A site that mixes arginines with aromatic rings and exposed backbone poses a difficult chemical problem: a partner must accommodate charge, cover nonpolar surface and replace hydrogen bonds to water, all within a small area. The DUF192 domain-containing protein from Protofrankia presented such a site to a 67-residue minibinder.

Target sequence, possibly one domain of the protein: MTTGDPAADGLARAGAGPATRRVRVGAVTLTVEVAETPAARRRGLMDRTSLPSGTGMLFVFGRESTDGFYMYRTLIPLSIVFSRYGRVVTIQEMTPCGEENPNSCEIYRAEAAYTEAVEAPGGTFSNAGIRPGDMIEFF

Starting binder sequence: MLTEAEIDALDLTEEEFEDLLHEYGFQIVYVPGYVMLVTAEITVVPLPGESFVEHAKRALKARVRRQ

Backbone model:
């Protein structure tokens, strides 16, 4: 089911914005944009110069993945959790990488195969004490 | 292992291309707005205006040339 928001509240008014959901990672509740297709995952948080507290992006892979994340030319710090079937397996804090050569930037990888990843503003998951074994709940 | 000509002729979905890239040893590394296609030996950054399918084929061809 495609979620369209008919309300004229100014957010995603043109209807171009991605679908959002509420998720809880351990004790952290977020409103996340959802990236479920290869194209949406590649787009990610493109063109975002800020990410409000309590928001983020949920990457859905639909199968186990070992792919990584980069901060090359990303301007804001991000917090990420990797989860397998809703159970957190890895938490990392990612810092912007301003290196000219992308090969000089760190690749952030989960310590185990994962099926979802959640990006949030830097510090979100570490400050909340999120640990492997915590659960992700979807509303 | 596919030849370059066979790679050029592939007609796969994006998800199928992701699977093939993984089979050939690539990791897909997410950067806001695009991906990089990375093995231990090569990194293939997308060219301006290049579709994901074009990028994937170019990466696969680079990989098979190293065999």
């Amino acid at each position: 089911m495609t979620t369209g928001d008919p309300a004229a509240d100014g957010l995603a008014r043109a209807g171009a914005g991605p679908a959002t959901r509420r998720v809880r990672v351990g004790a952290v509740t977020l409103t996340v944009e959802v990236a479920e297709t290869p194209a949406a995952r590649r787009r990610g948080l493109m063109d975002r110069t800020s990410l409000p507290s309590g928001t983020g992006m949920l990457f859905v892979f639909g199968r186990e993945s070992t792919d990584g994340f980069y901060m090359y030319r990303t301007l804001i710090p991000l917090s990420i959790v990797f989860s397998r079937y809703g159970r957190v397996v890895t938490i990392q804090e990612m810092t912007p990488c301003g290196e000219e050569n992308p090969n000089s930037c760190e690749i952030y990888r989960a310590e185990a195969a994962y099926t979802e990843a959640v990006e949030a503003p830097g510090g979100t998951f570490s400050n909340a004490g999120i640990r492997p074994g915590d659960m992700i709940e979807f509303f | 292992m596919l030849t370059e000509a066979e790679i050029d002729a592939l007609d796969l979905t994006e998800e199928e291309f992701e699977d093939l890239l993984h089979e050939y040893g690539f990791q897909i590394v997410y950067v806001p707005g695009y991906v990089m296609l990375v093995t231990a030996e090569i990194t293939v950054v997308p060219l301006p205006g290049e579709s994901f399918v074009e990028h994937a084929k170019r990466a696969l061809k680079a990989r098979v040339r190293r065999q």

All structures and effects on binding came from computation, and none was measured. In the starting model, the binder's first strand paired with the target backbone at Gly68 and Tyr70, while acidic residues on its second helix met target Arg41, Arg42 and Arg63. Every mutation was made in the binder, on the current lead, which at first was the starting design.

## Design 1: Glu14 and Ile28

Mutating glutamate 14 to glutamine and isoleucine 28 to valine was disfavored by the calculation. Glu14 had formed a salt bridge with target Arg42, and Ile28 had rested against target Asp67. No reliable pose emerged, so the lost charge and the smaller side chain both remained possible causes.

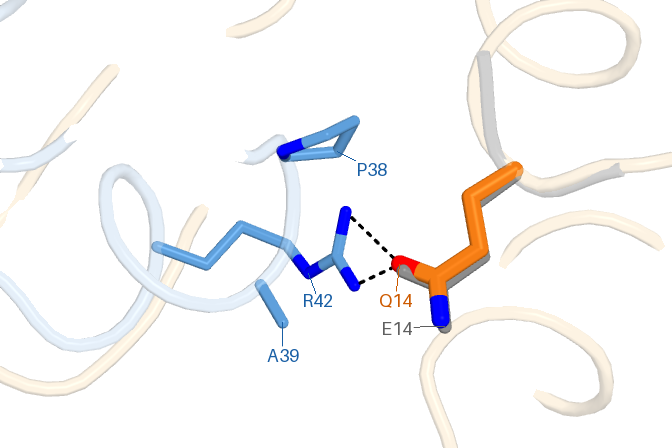
Glutamate 14 to glutamine near target Pro38 and Arg42, with the old side chain gray, the new one orange and target residues blue. In every panel, a dashed line is a polar contact in that particular model; the text counts only contacts that most of the models share.

## Design 2: Tyr30

The calculation disfavored tyrosine 30 to glutamine. The ring had lain against target Arg41, Phe61 and Phe69, and without it the binder could not be placed with confidence. Glutamine can offer the same backbone hydrogen bonds, which suggested that the aromatic side chain itself mattered.

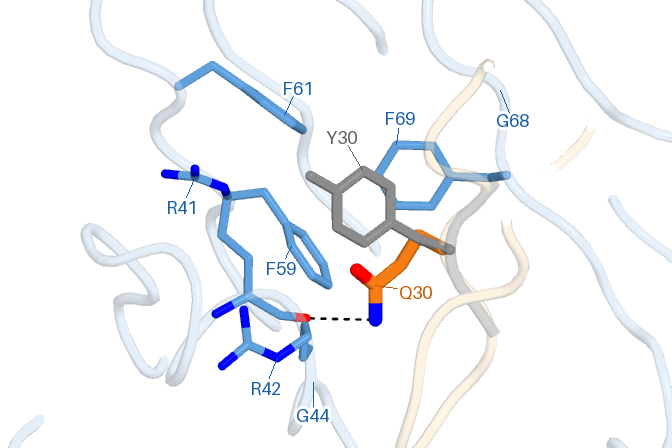
Tyrosine 30 to glutamine among target Arg41, Phe61 and Phe69.

## Design 3: Val29 and Tyr34

Valine 29 to isoleucine with tyrosine 34 to histidine was favored, and this design became the current lead. Ile29 kept the contacts with target Phe69, Tyr70 and Ile107 and also reached Gly68, while His34 preserved a backbone hydrogen bond to target Arg42. Fuller packing by isoleucine was a plausible reason, although neither mutation was tested alone.

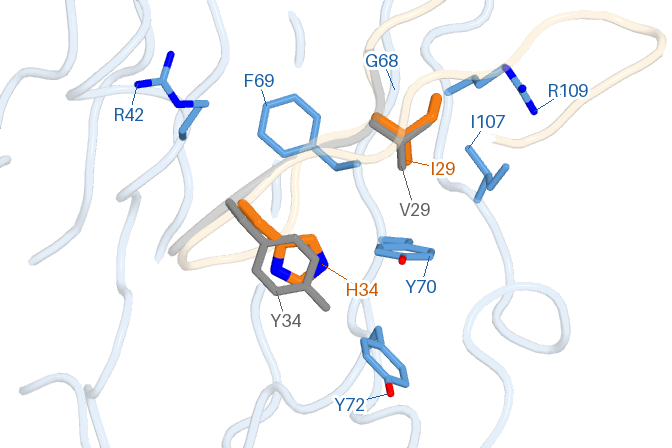
Valine 29 to isoleucine and tyrosine 34 to histidine, with target Arg42, Gly68, Tyr70 and Ile107.

## Design 4: Glu18

Shortening glutamate 18 to aspartate was disfavored. Both residues touched target Pro38 and formed a salt bridge with target Arg41, so the contacts did not explain the difference.

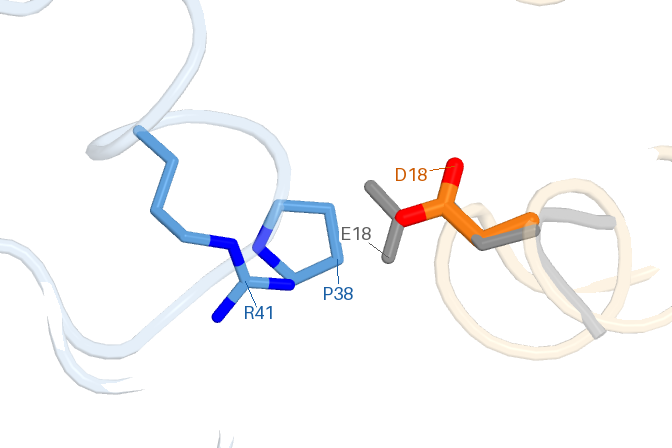
Glutamate 18 to aspartate beside target Pro38 and Arg41.

## Design 5: Glu14 and Phe52

Glutamate 14 to tyrosine, paired with phenylalanine 52 to tyrosine, was strongly disfavored. Both original residues had engaged target Arg42, one through charge and the other through packing. The new complex was too uncertain to interpret, but removing that arginine's acidic partner may have contributed.

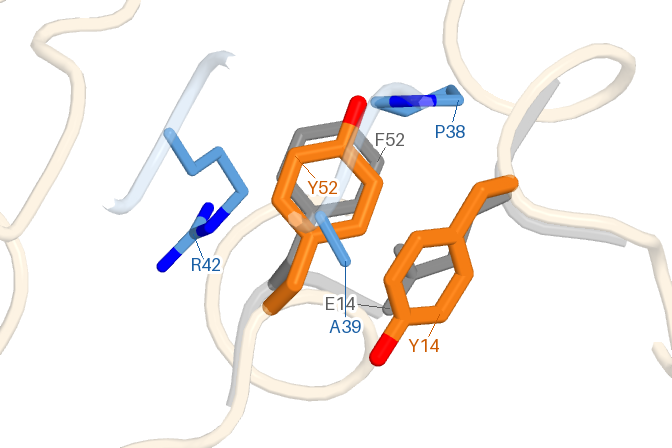
Glutamate 14 to tyrosine and phenylalanine 52 to tyrosine around target Pro38 and Arg42.

## Design 6: Gln27, Ile28 and Ile29

Together, glutamine 27 to proline, isoleucine 28 to valine and isoleucine 29 to valine were strongly disfavored, and gave no dependable pose. Gln27 had hydrogen bonded to target Arg109 and the backbone of Thr66. Proline lacks that polar side chain and suits strands poorly, while the valines probably reduced packing along target Asp67 and Gly68.

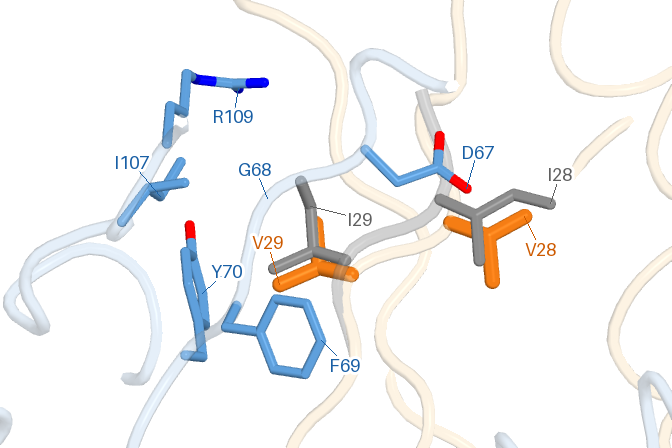
Isoleucine 28 to valine and isoleucine 29 to valine along target Asp67, Gly68, Phe69 and Tyr70.

## Design 7: Glu14, Tyr30 and Pro32

The combination of glutamate 14 to lysine, tyrosine 30 to aspartate and proline 32 to glutamate was heavily disfavored. Its binding mode was unresolved. Judging from the lead, lysine would have faced the like charge of target Arg42, while acids replaced both the aromatic ring and a proline that had nestled against target Leu45 and Met46.

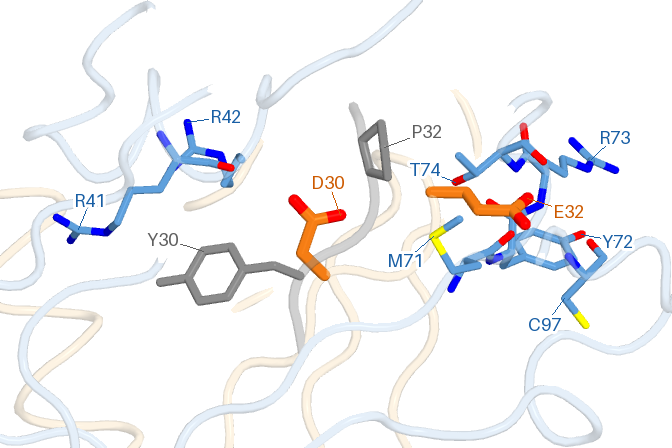
Tyrosine 30 to aspartate and proline 32 to glutamate, laid onto the earlier design's pose near target Arg41, Arg42, Arg73 and Thr74.

## Design 8: Met36

Methionine 36 to arginine was disfavored by the calculation. Arginine retained the packing against target Tyr70 and Pro102 and added a hydrogen bond to Asn103, but binder Thr43 lost its contact with that asparagine. The new bond perhaps failed to repay the cost of drawing a charge out of water.

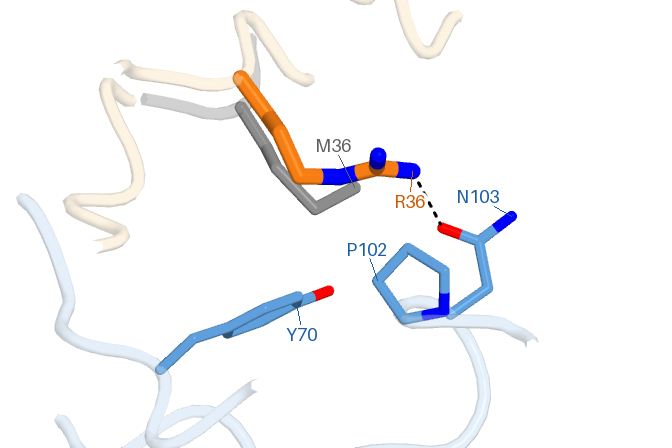
Methionine 36 to arginine beside target Tyr70, Pro102 and Asn103.

## Design 9: Ile28 and Pro32

Changing isoleucine 28 to serine and proline 32 to leucine was strongly disfavored, leaving no trustworthy model of the complex. Serine offered less surface to target Asp67, and leucine may have altered the loop beside target Leu45 and Met46. Their effects could not be separated.

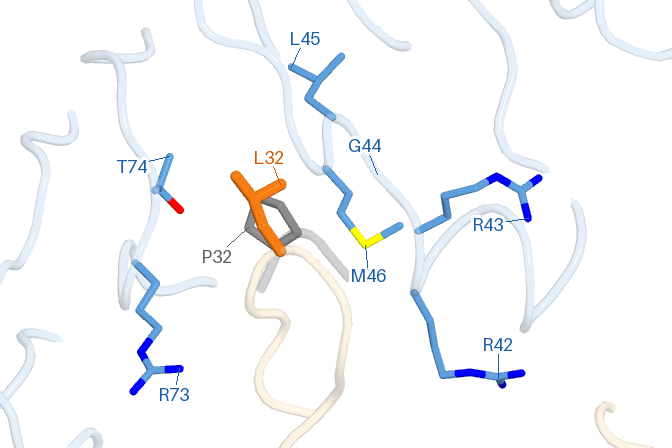
Proline 32 to leucine near target Leu45, Met46 and Thr74.

## Design 10: Glu15, Glu18 and Val35

Glutamate 15 to arginine, glutamate 18 to aspartate and valine 35 to isoleucine were strongly disfavored as a set. In the lead, Glu15 had only grazed target Pro38, Glu18 had paired with target Arg41, and Val35 had leaned on target Arg42. The new pose was uncertain, but extra positive charge or bulk may have compounded the penalty already seen for Asp18.

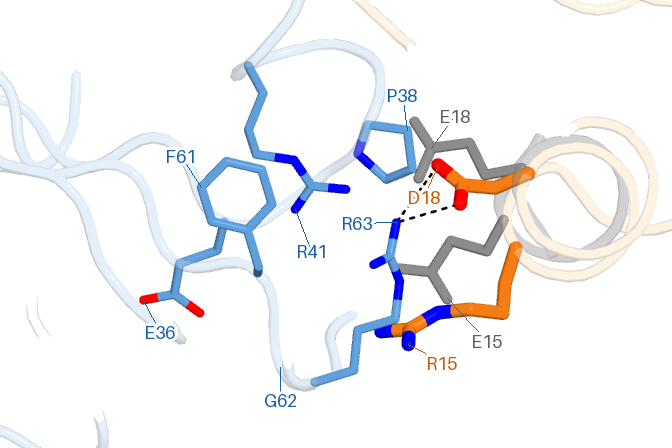
Glutamate 15 to arginine and glutamate 18 to aspartate near target Pro38, Arg41 and Arg63.

## Design 11: Ile28, Val35 and Met36

A design with isoleucine 28 to lysine, valine 35 to glutamate and methionine 36 to aspartate was heavily disfavored and had no clear placement. Charges replaced nonpolar side chains that had covered target Asp67, Arg42, Tyr70 and Pro102. Nearby opposite charges apparently did not make up for that packing.

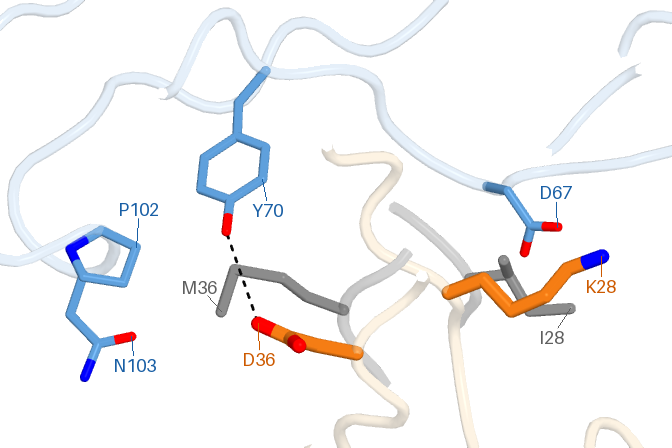
Isoleucine 28 to lysine and methionine 36 to aspartate, with target Asp67, Tyr70 and Pro102.

## Design 12: Ile28

On its own, isoleucine 28 to glutamine was disfavored. Backbone bonds to target Asp67 and Gly68 survived, and binder Gln27 and Tyr30 gained contacts. However, binder Asp19 lost its salt bridge to target Arg63, and binder His22 its packing against Asp67. Isoleucine may therefore have helped to seat the neighboring helix.

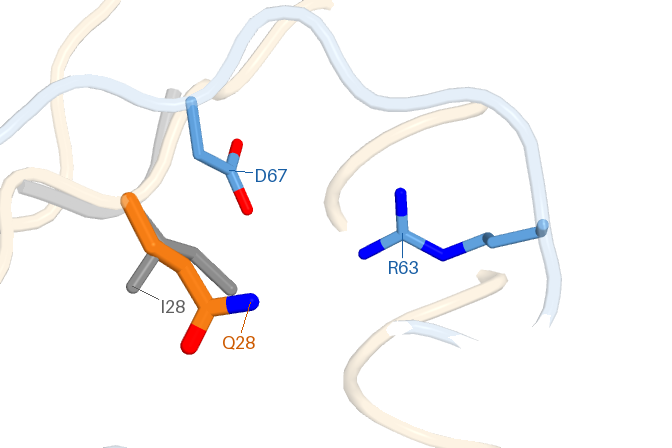
Isoleucine 28 to glutamine near target Arg63 and Asp67.

## Design 13: Glu14 and Val35

Glutamate 14 to tyrosine with valine 35 to aspartate was strongly disfavored. The mutations removed a salt-bridge partner and a nonpolar neighbor of target Arg42. No credible pose resulted, and an acid at binder position 35 seemed unable to compensate.

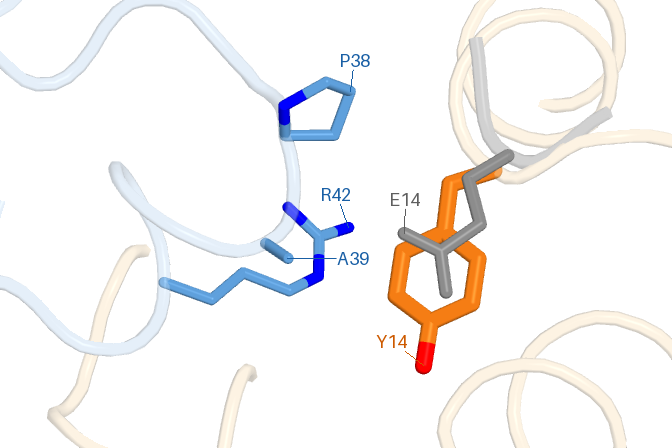
Glutamate 14 to tyrosine beside target Pro38, Ala39 and Arg42.

## Design 14: Glu14, Pro32 and Thr43

Glutamate 14 to aspartate, proline 32 to methionine and threonine 43 to serine were favored by the calculation, and all passed into the current lead. Asp14 kept the salt bridge to target Arg42. Met32 extended beyond target Leu45 and Met46 to Thr74 and Ile76, and Ser43 hydrogen bonded to target Asn103 where threonine had simply packed. These gains may have outweighed binder Met36 losing touch with target Pro102, though no single mutation could be credited.

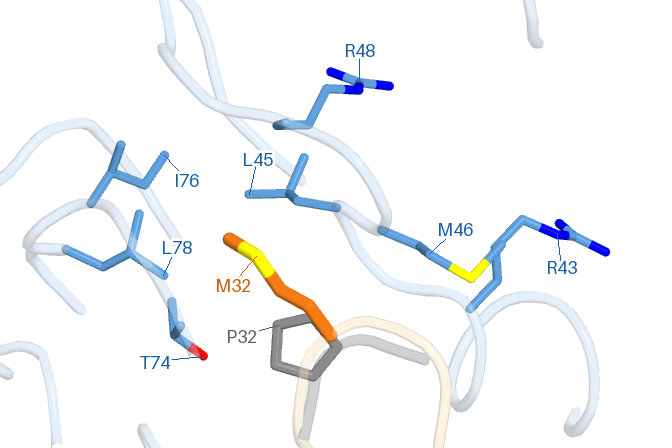
Proline 32 to methionine among target Leu45, Met46, Thr74 and Ile76.

## Design 15: Met36

In the new lead, methionine 36 to arginine was strongly disfavored. Arginine stayed against target Tyr70, reached Ile107 and hydrogen bonded to Asn103 and the Pro102 backbone. Binder His34 switched its backbone bond from target Arg42 to Tyr70, and binder Met32 left target Ile76. These contacts did not account for so large a penalty, although partial burial of a charge again might have.

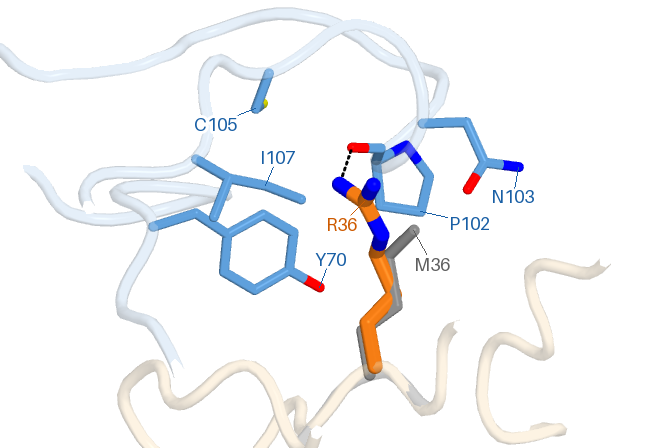
Methionine 36 to arginine among target Tyr70, Pro102, Asn103 and Ile107.

## Design 16: Val31

Valine 31 to glycine was strongly favored and was carried into the current lead. Valine had pressed against target Tyr70 and Tyr72, whereas glycine only brushed the surface. Binder His34 now lay against target Tyr72 and Arg73, and binder Tyr30 reached target Asp67, although the His34 backbone bond to target Arg42 and the Met32 contact with target Ile76 disappeared. Glycine's small size and backbone freedom probably let its neighbors settle more comfortably.

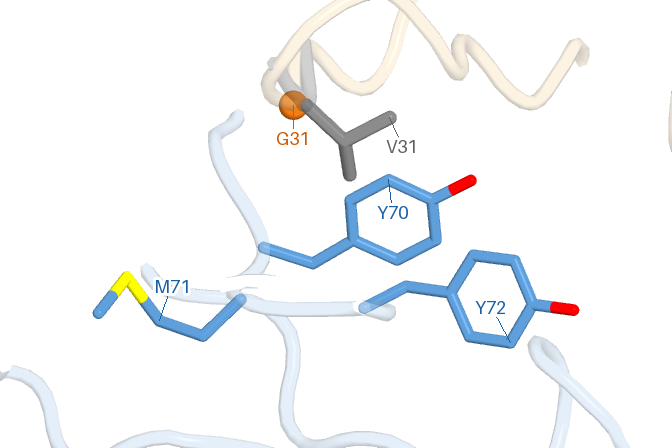
Valine 31 to glycine beside target Tyr70, Met71 and Tyr72.

## The resulting interface

Design 16 was the best overall, strongly favored over the start and with a confidently predicted interface. It carried Asp14, Ile29, Gly31, Met32, His34 and Ser43.

Final binder sequence: MLTEAEIDALDLTDEEFEDLLHEYGFQIIYGMGHVMLVTAEISVVPLPGESFVEHAKRALKARVRRQ

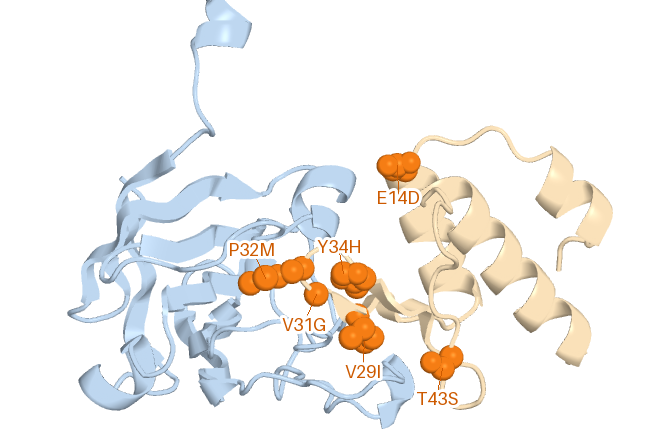
The final complex, with the target pale blue, the binder pale orange and side chains that differ from the start as orange spheres.

The predictions favored a binder strand paired with target Gly68 and Tyr70, bearing isoleucines at positions 28 and 29 and an aromatic ring at 30. Beside it, they favored acids facing the target's arginines: either aspartate or glutamate at binder position 14 for Arg42, and glutamate at 18 for Arg41, with binder Glu15 and Asp19 meeting Arg63. In the binder's loops, glycine at 31 was the only gain isolated to one mutation, while Met32, His34 and Ser43 were supported only in combinations.

The changes to avoid, by these predictions, were glutamine at binder positions 28 or 30, aspartate at 18 and arginine at 36. Combined mutations also argued, less directly, against removing the acid at 14, putting proline in the strand or placing an acid at 35. Added hydrogen bonds did not ensure better predicted binding, and at position 31 the model preferred removing the side chain altogether.